# Nanobody mutations against a DUF971 protein

The target is a DUF971 domain-containing protein from Alphaproteobacteria, or possibly one domain of it.

Target sequence: MSSTYQSFRIEWQGIRIEIRWAPNWTNSSKYPVAHLELISDGRVKLPVTETGYRSHFTSREAVEEHGGPVAFAIAWLDHEAQSETWQCHVDQGKQLSLF

Starting nanobody: QVQLQESGGGLVQAGGSLRLSCAASGGISDSYYMAWFRQAPGKAREFAAGILWGDGTADYEDSVKGRFTISRDNAKNTMYLQMNSLKPEDTAVYYCAAFDVTLRSPSNPFGENFYWGKGTQVTVSS

Predicted complex (target, then binder):
């Protein structure tokens, strides 16, 4: 895609994540669609992806209402991290890291 | 709510053409973004082309630009994907998807709000 992406790097639950953000995916001023990508360092699992890559199309307004792509991504990860599947994944990692 | 039915997939020789259709029921409005995604065997589902329903603004993944054309027929609530100059690497299940850009889902406030079709197979032989 030819849209311009901004790139941000964060650490979430000890995982380094690149956030790529294209706020002008569509050229429409009335219903602006944006594209968000989350890419974990080493492509490790996240609550939103089994493969370490997540593509997300959304309204620009929804992301801006959360305070931008970084704030949105963190809130989204925190929300999805409440799942039993993710909690089980984290518990297994804690058991291994007790060495 | 919105239901999506794909058609038009099939087997075609490299260099050939196919036209996919996605019929929407349940009411598509100007604020909807509709898209084609494709999933090749063993790969993640990937965006191919999208269209904003209200003004017809089209977006394309780089590998399909110039070969694929997305369009819509408002009267039939149907989206099309004209695929020309097909290559074996275009082989995939093609999924129709739609979301209302203005709608927020309480049950999934951060996730994608796409409605998905069940997909149609496109196979391009060399």
């Amino acid at each position: 895609m030819s849209s311009t992406y901004q790139s941000f790097r964060i650490e979430w639950q000890g995982i380094r994540i690149e956030i790529r953000w294209a706020p002008n995916w569509t050229n429409s001023s009335k219903y602006p669609v944006a594209h968000l990508e989350l890419i974990s360092d080493g492509r490790v699992k996240l609550p939103v992806t089994e493969t370490g890559y997540r593509s997300h199309f959304t309204s620009r307004e929804a992301v801006e209402e959360h305070g931008g792509p970084v704030a949105f991504a963190i809130a989204w990860l925190d929300h999805e991290a409440q799942s039993e599947t993710w909690q089980c994944h984290v518990d297994q990692g804690k058991q291994l890291s007790l060495f | 709510q919105v239901q999506l039915q794909e058609s038009g997939g099939g087997l075609v020789q490299a260099g050939g053409s196919l036209r996919l259709s996605c019929a929407a029921s349940g009411g598509i409005s100007d604020s909807y973004y509709m898209a084609w995604f494709r999933q090749a065997p063993g790969k993640a589902r990937e965006f191919a082309a999208g269209i904003l329903w209200g003004d017809g603004t089209a977006d394309y993944e780089d590998s399909v630009k110039g070969r694929f054309t997305i369009s819509r027929d408002n009267a039939k609530n149907t989206m099309y994907l004209q695929m020309n100059s097909l290559k074996p690497e275009d082989t995939a299940v093609y999924y129709c998807a739609a979301f209302d850009v203005t709608l927020r889902s309480p049950s999934n406030p951060f996730g994608e709000n796409f409605y998905w079709g069940k997909g149609t197979q496109v196979t391009v032989s060399s």

The site spans a loop-rich patch around target W25, Y31 and V33, a strand bearing F57 and T58, and helices bearing E65, H66, W76 and H79. Numbering is sequential along each chain, with no antibody scheme applied. All structures and binding effects here come from computation, with none measured.

Mutations are always in the nanobody, and each mutant is compared with the incumbent, the best design so far.

## S31T, L52E and G111D

Placed in the starting design, these mutations shift predicted binding unfavorably. No reliable pose emerges. Binder S31 and L52 originally lie against target Y31, and G111 grazes target H56. A glutamate may suit the aromatic neighbor poorly, but its effect is not isolated.

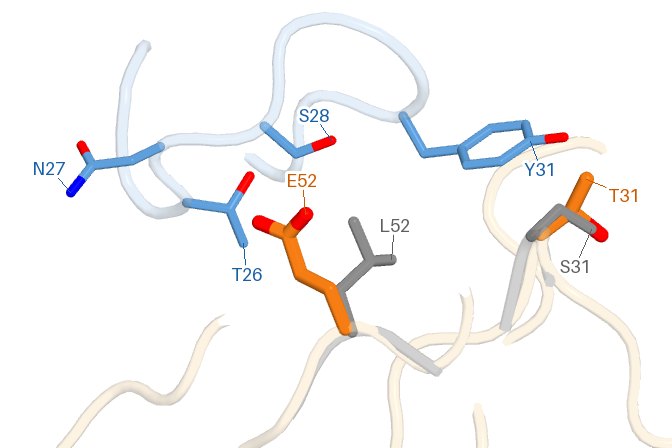
L52E and S31T overlaid on the earlier pose near target T26, N27, S28 and Y31, with old side chains gray, new ones orange and target residues blue. Throughout, dashed lines are the polar contacts of just the one model drawn; the text goes by what most predictions agree on, which may be fewer bonds.

## S31A, D59A and R104N

This mutant's predicted engagement fades sharply, and its pose is uncertain. The mutations trim side chains that meet target Y31 and W25. They also remove binder R104's hydrogen bond to target S59 and its salt bridge with target E65, a charge pairing asparagine cannot supply.

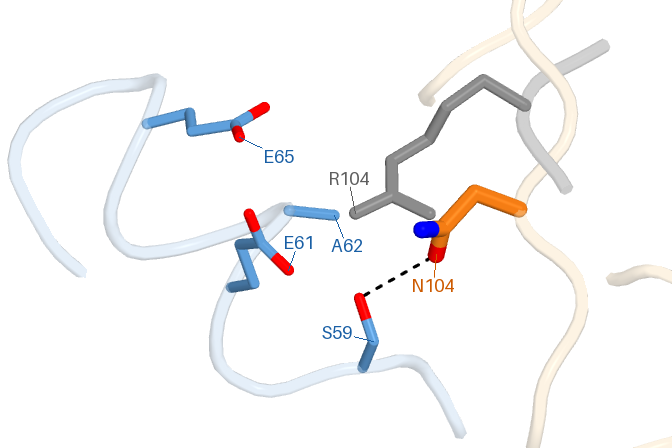
R104N near target S59, E61, A62 and E65.

## L52F

On this prediction, L52F would make binding weaker. The CDR2 leucine rests against target Y31, and a rigid ring may fit that space less well, though no dependable pose confirms it.

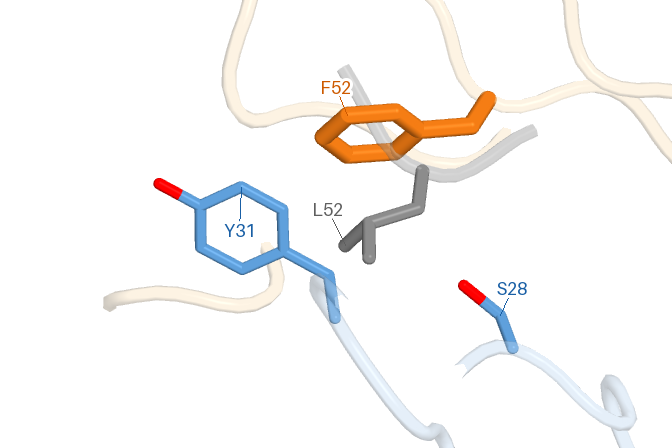
L52F beside target S28 and Y31.

## D30V and P109L

Together these move predicted binding unfavorably, leaving the pose unresolved. Binder D30 only brushes target Y31 and P109 has no stable contact, so the contacts explain little. Losing proline may loosen CDR3.

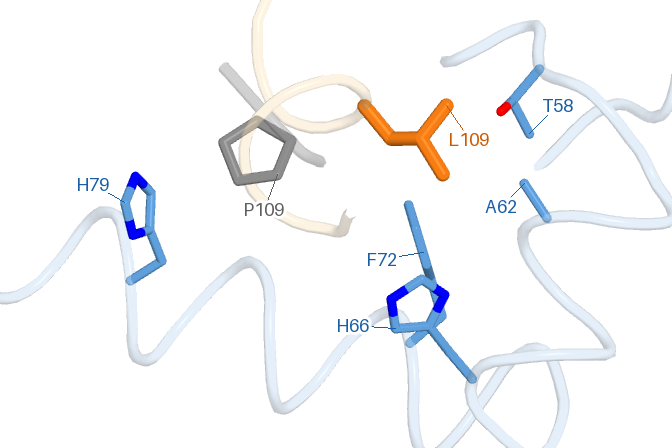
P109L near target A62, H66, F72 and H79.

## Y33W, L52I and F110T

This mutant's engagement likely intensifies, and it becomes the incumbent. In CDR1, W33 gives up tyrosine's hydrogen bond to target W25 and contact with T26, but spans target W25, V33 and F57. Binder I52 stays against target Y31, while T102 leaves it.

Binder F110 lies among target H66, F72, A75, W76 and H79; T110 retains only W76, and its backbone hydrogen bond switches there from target H56. The broad indole may compensate, but no single mutation can be credited.

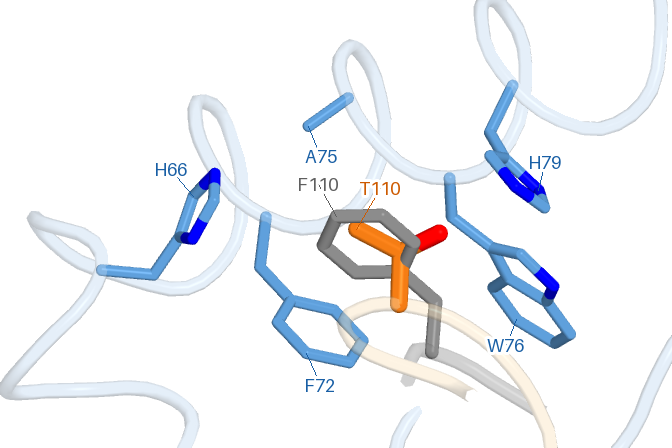
F110T among target H66, F72, A75, W76 and H79.

## D30E, G54D and F114I

These would weaken binding, by this prediction. Binder E30 gains a hydrogen bond to target Y31, and D54 a salt bridge with target K30. However, I114 hardly reaches target F57, and binder T110 loses its packing against target W76. Exposed polar contacts may not repay lost burial.

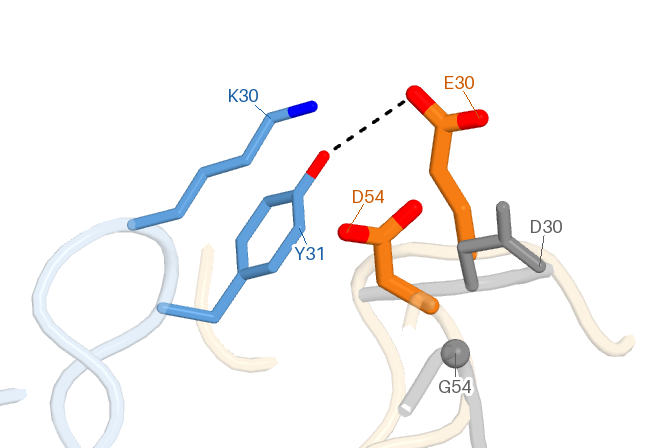
G54D and D30E beside target K30 and Y31.

## F99I and V101W

In the incumbent, this pair shifts predicted binding very unfavorably, with no trustworthy pose. Binder F99 covers target V33 and T58, while V101 meets target Y31 and bonds to S59 through its backbone. Isoleucine's early branching or tryptophan's bulk could disrupt this stretch of CDR3.

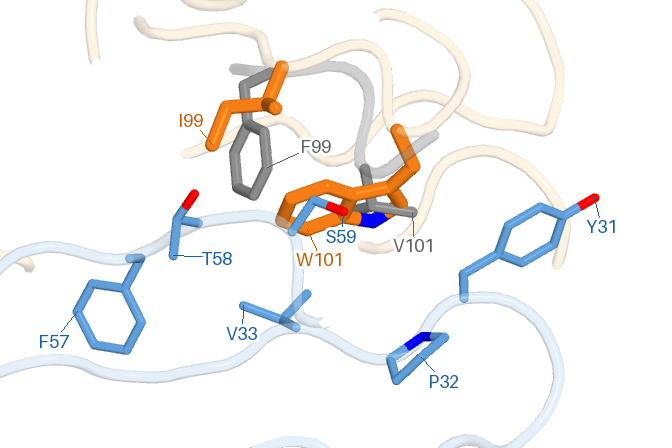
V101W and F99I near target Y31, V33, F57, T58 and S59.

## N108P

The N108P mutant's engagement likely strengthens, and it is carried forward. The asparagine has no lasting contact, whereas proline rests against target H79. Binder N113 gains a hydrogen bond to target F57's backbone, although T110 loses packing against target W76. Proline plausibly steadies CDR3 in a useful shape.

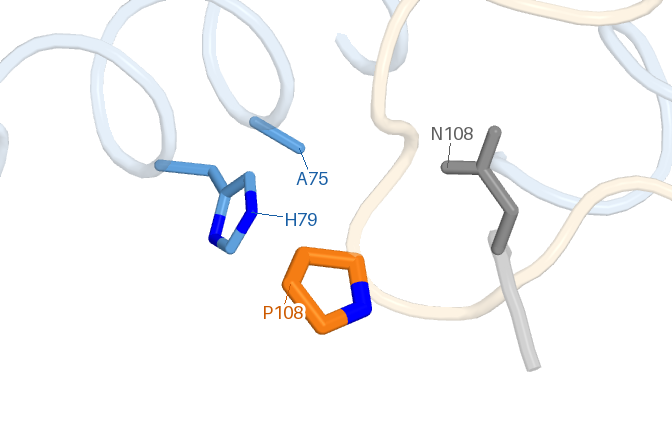
N108P near target A75 and H79, with the old binder overlaid on the new pose.

## T57S and F99L

The prediction is stronger binding, so both mutations join the incumbent. Binder S57 lets go of target N27, and L99 keeps target T58 while releasing V33 and S59. Binder W33 gains target T26, L103 takes over V101's backbone bond to target S59, and D55 loses its bond to target S28. A subtle reseating may explain the gain; the contacts alone do not.

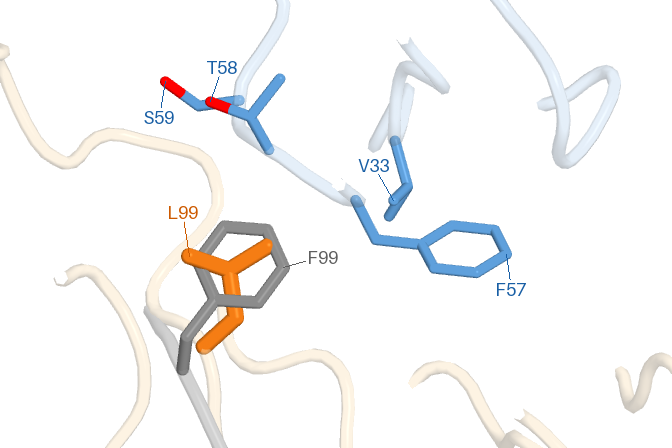
F99L near target V33, F57, T58 and S59.

## S31Y, L99A and S105N

These mutations turn predicted binding sharply for the worse. The new tyrosine lies against target Y31, but alanine loses target T58. Binder S105 contacts target A62 and hydrogen-bonds to H66, whereas asparagine merely skims A62. Either CDR3 loss could outweigh the added ring.

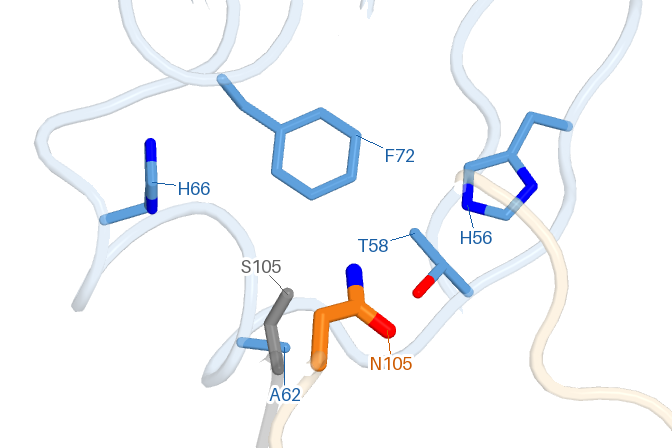
S105N near target T58, A62, H66 and F72.

## L99V and F114I

This mutant's engagement likely drops steeply. Binder V99 still meets target T58, but I114 again nearly loses target F57. Binder S105 and P109 also lose their contacts with target H66, suggesting that smaller side chains at the base of CDR3 unsettle the rest of the loop.

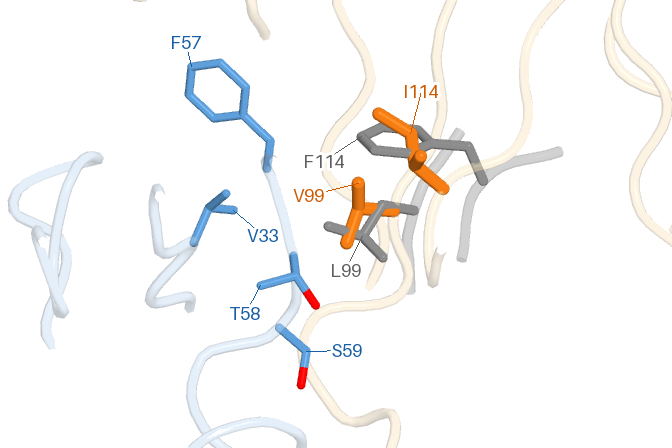
L99V and F114I near target V33, F57 and T58.

## W33I

On this prediction, W33I would make binding much weaker. Isoleucine still reaches target W25, V33 and F57, but loses T26, and the pose shifts. Binder F37 moves from target F57 to S55, while L99 and V101 lose target T58 and Y31. This isolated mutation suggests that a large ring helps set the nanobody's orientation.

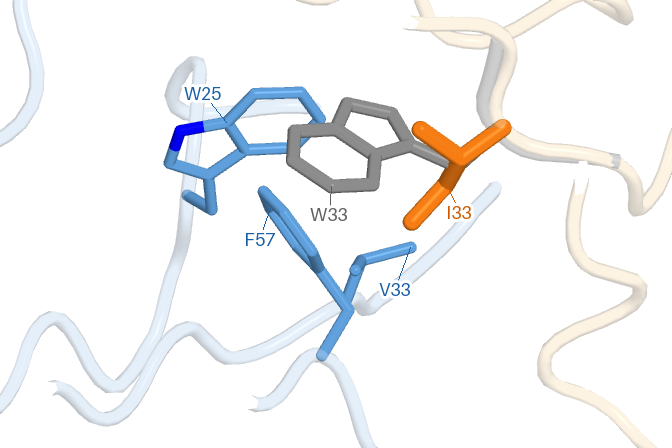
W33I near target W25, V33 and F57, with the old binder overlaid on the new pose.

## S31D and F114Y

Added to the incumbent, these shift predicted binding unfavorably. Binder D31, like serine, only grazes target Y31. Binder Y114 keeps target F57 and hydrogen-bonds to its backbone, but N113 loses its own bond there and P106 loses one to target H66. The hydroxyl may simply trade one bond for another.

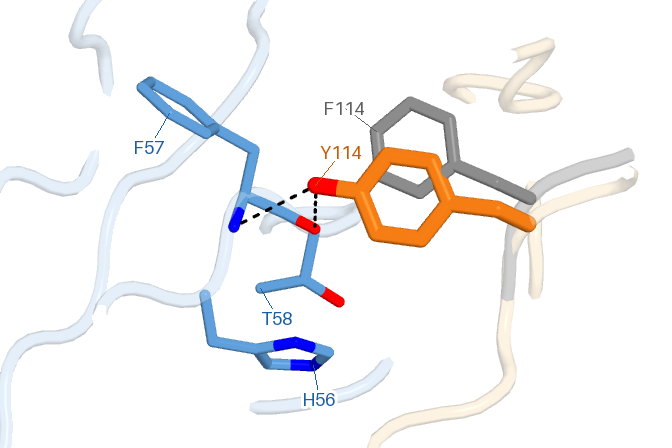
F114Y beside target H56, F57 and T58.

## L99N, L103Y and T110R

Engagement likely falls a long way in this mutant. Polar N99 leaves target T58, and Y103 and R110 lose the backbone bonds to target S59 and W76. Binder E112 forms a salt bridge with target R54, apparently too little to offset these losses.

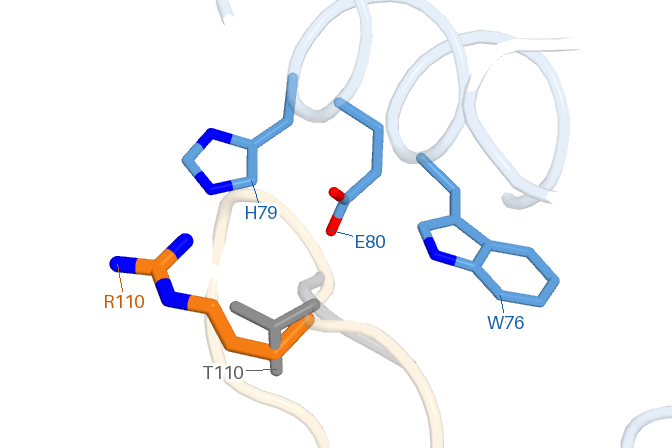
T110R near target W76, H79 and E80.

## S31G and S105H

This pair is predicted to weaken binding. Binder position 31 remains marginal to target Y31. Binder H105 exchanges target A62 and H66 for a backbone bond to E65, and P106 also loses its bond to target H66. Histidine may be too large for serine's place against the helix.

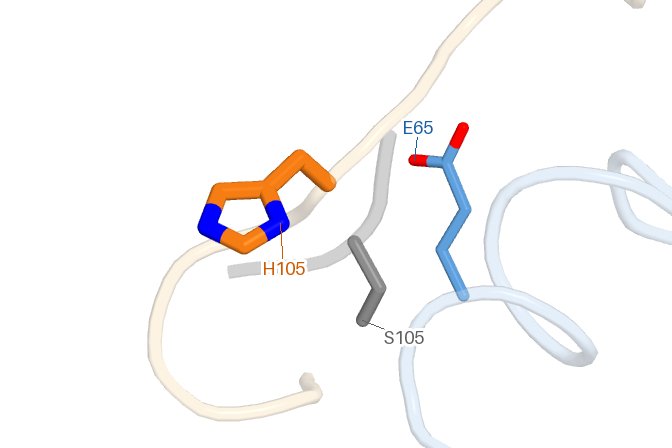
S105H near target E65, with the old binder overlaid on the new pose.

## W33I, P109A and F114Q

Together these push predicted binding in an unfavorable direction. Binder I33 again loses target T26, and the pose shifts. Binder P109, by now nestled among target H66, F72, A75 and W76, gives way to an alanine that only skirts H79 and E80. Binder Q114 leaves target F57. The contacts do not explain why the loss is milder than with W33I alone.

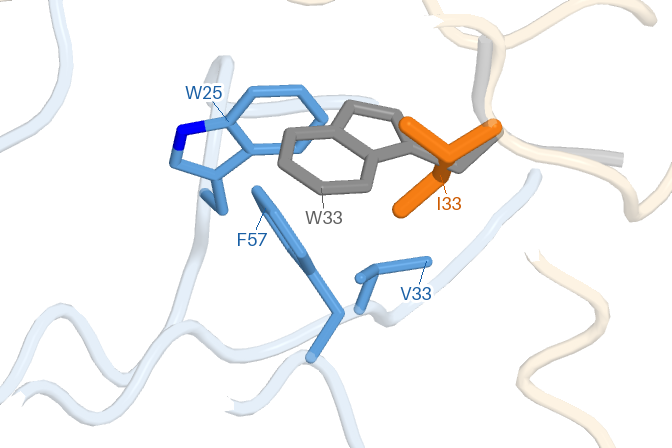
W33I beside target W25, V33 and F57, with the old binder superposed on the new pose.

## S105A and G111R

This mutant's engagement likely fades. Lacking a hydroxyl, binder A105 loses the hydrogen bond to target H66 and moves from A62 to E65. Binder R111 only brushes target H79, and W33 loses target W25 and T26. Smallness alone may not suffice at position 105, though the arginine confounds that reading.

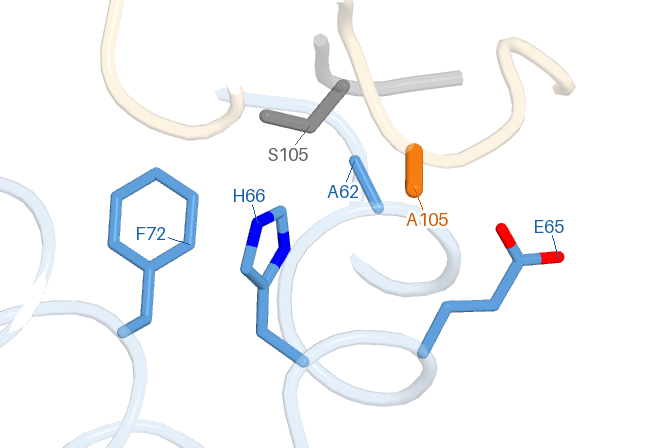
S105A near target A62, E65, H66 and F72.

## G54R, T110A and F114N

On this prediction, binding would be far weaker. The new CDR2 arginine meets target Y31 but sits close to target K30, a like charge. Binder A110 loses the backbone bond to target W76, and N114 scarcely contacts target F57. Repulsion and lost anchoring may both contribute.

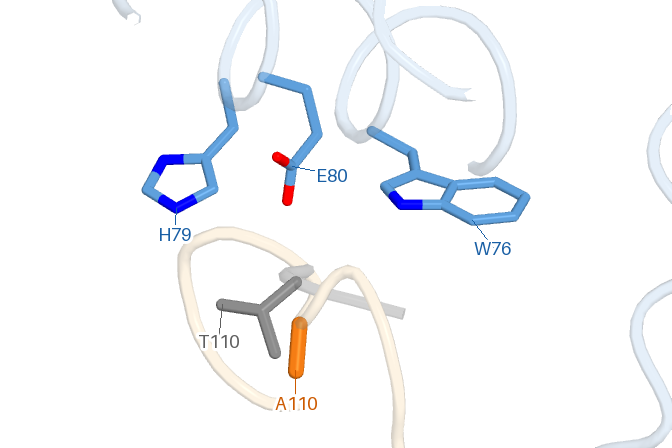
T110A near target W76, H79 and E80.

## What the target wants

The best design carries Y33W, L52I, T57S, F99L, N108P and F110T. It is predicted to bind far better than the start, with a confidently modelled interface.

Final nanobody: QVQLQESGGGLVQAGGSLRLSCAASGGISDSYWMAWFRQAPGKAREFAAGIIWGDGSADYEDSVKGRFTISRDNAKNTMYLQMNSLKPEDTAVYYCAALDVTLRSPSPPTGENFYWGKGTQVTVSS

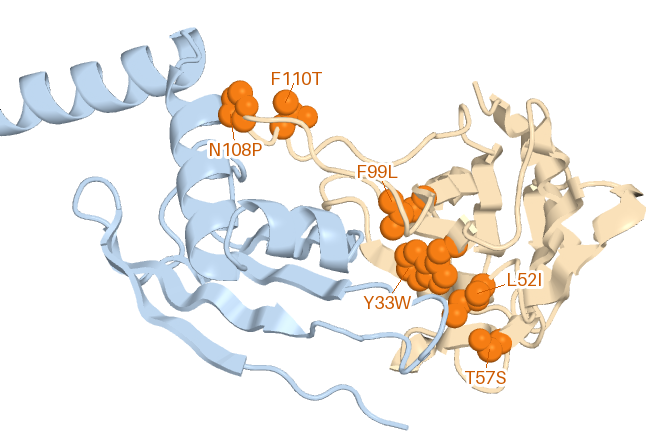
The final complex, with the target pale blue, the binder pale orange and side chains that differ from the start as orange spheres.

The predictions favor aromatic coverage of target W25 and F57, supplied by binder W33, framework F37 and F47, and F114. Beside target Y31 they favor aliphatic side chains, binder I52 and V101, with leucine at binder 99 against target T58.

Along the helices, they favor binder R104 opposite target E65, a small hydroxyl at 105 for target H66, and prolines at 108 and 109 against target H79 and the F72/W76 patch. Backbone bonds from binder L103, P106 and T110 suggest that CDR3's shape matters too. The clearest isolated evidence supports W33 and P108; most other preferences are inferred from combined mutations.

The predictions argue against isoleucine at binder 33, phenylalanine at 52 and, less certainly, small or polar residues at 99, replacing S105, T110 or F114, and positive charge near target K30. Extra peripheral salt bridges do not rescue mutants that lose central packing.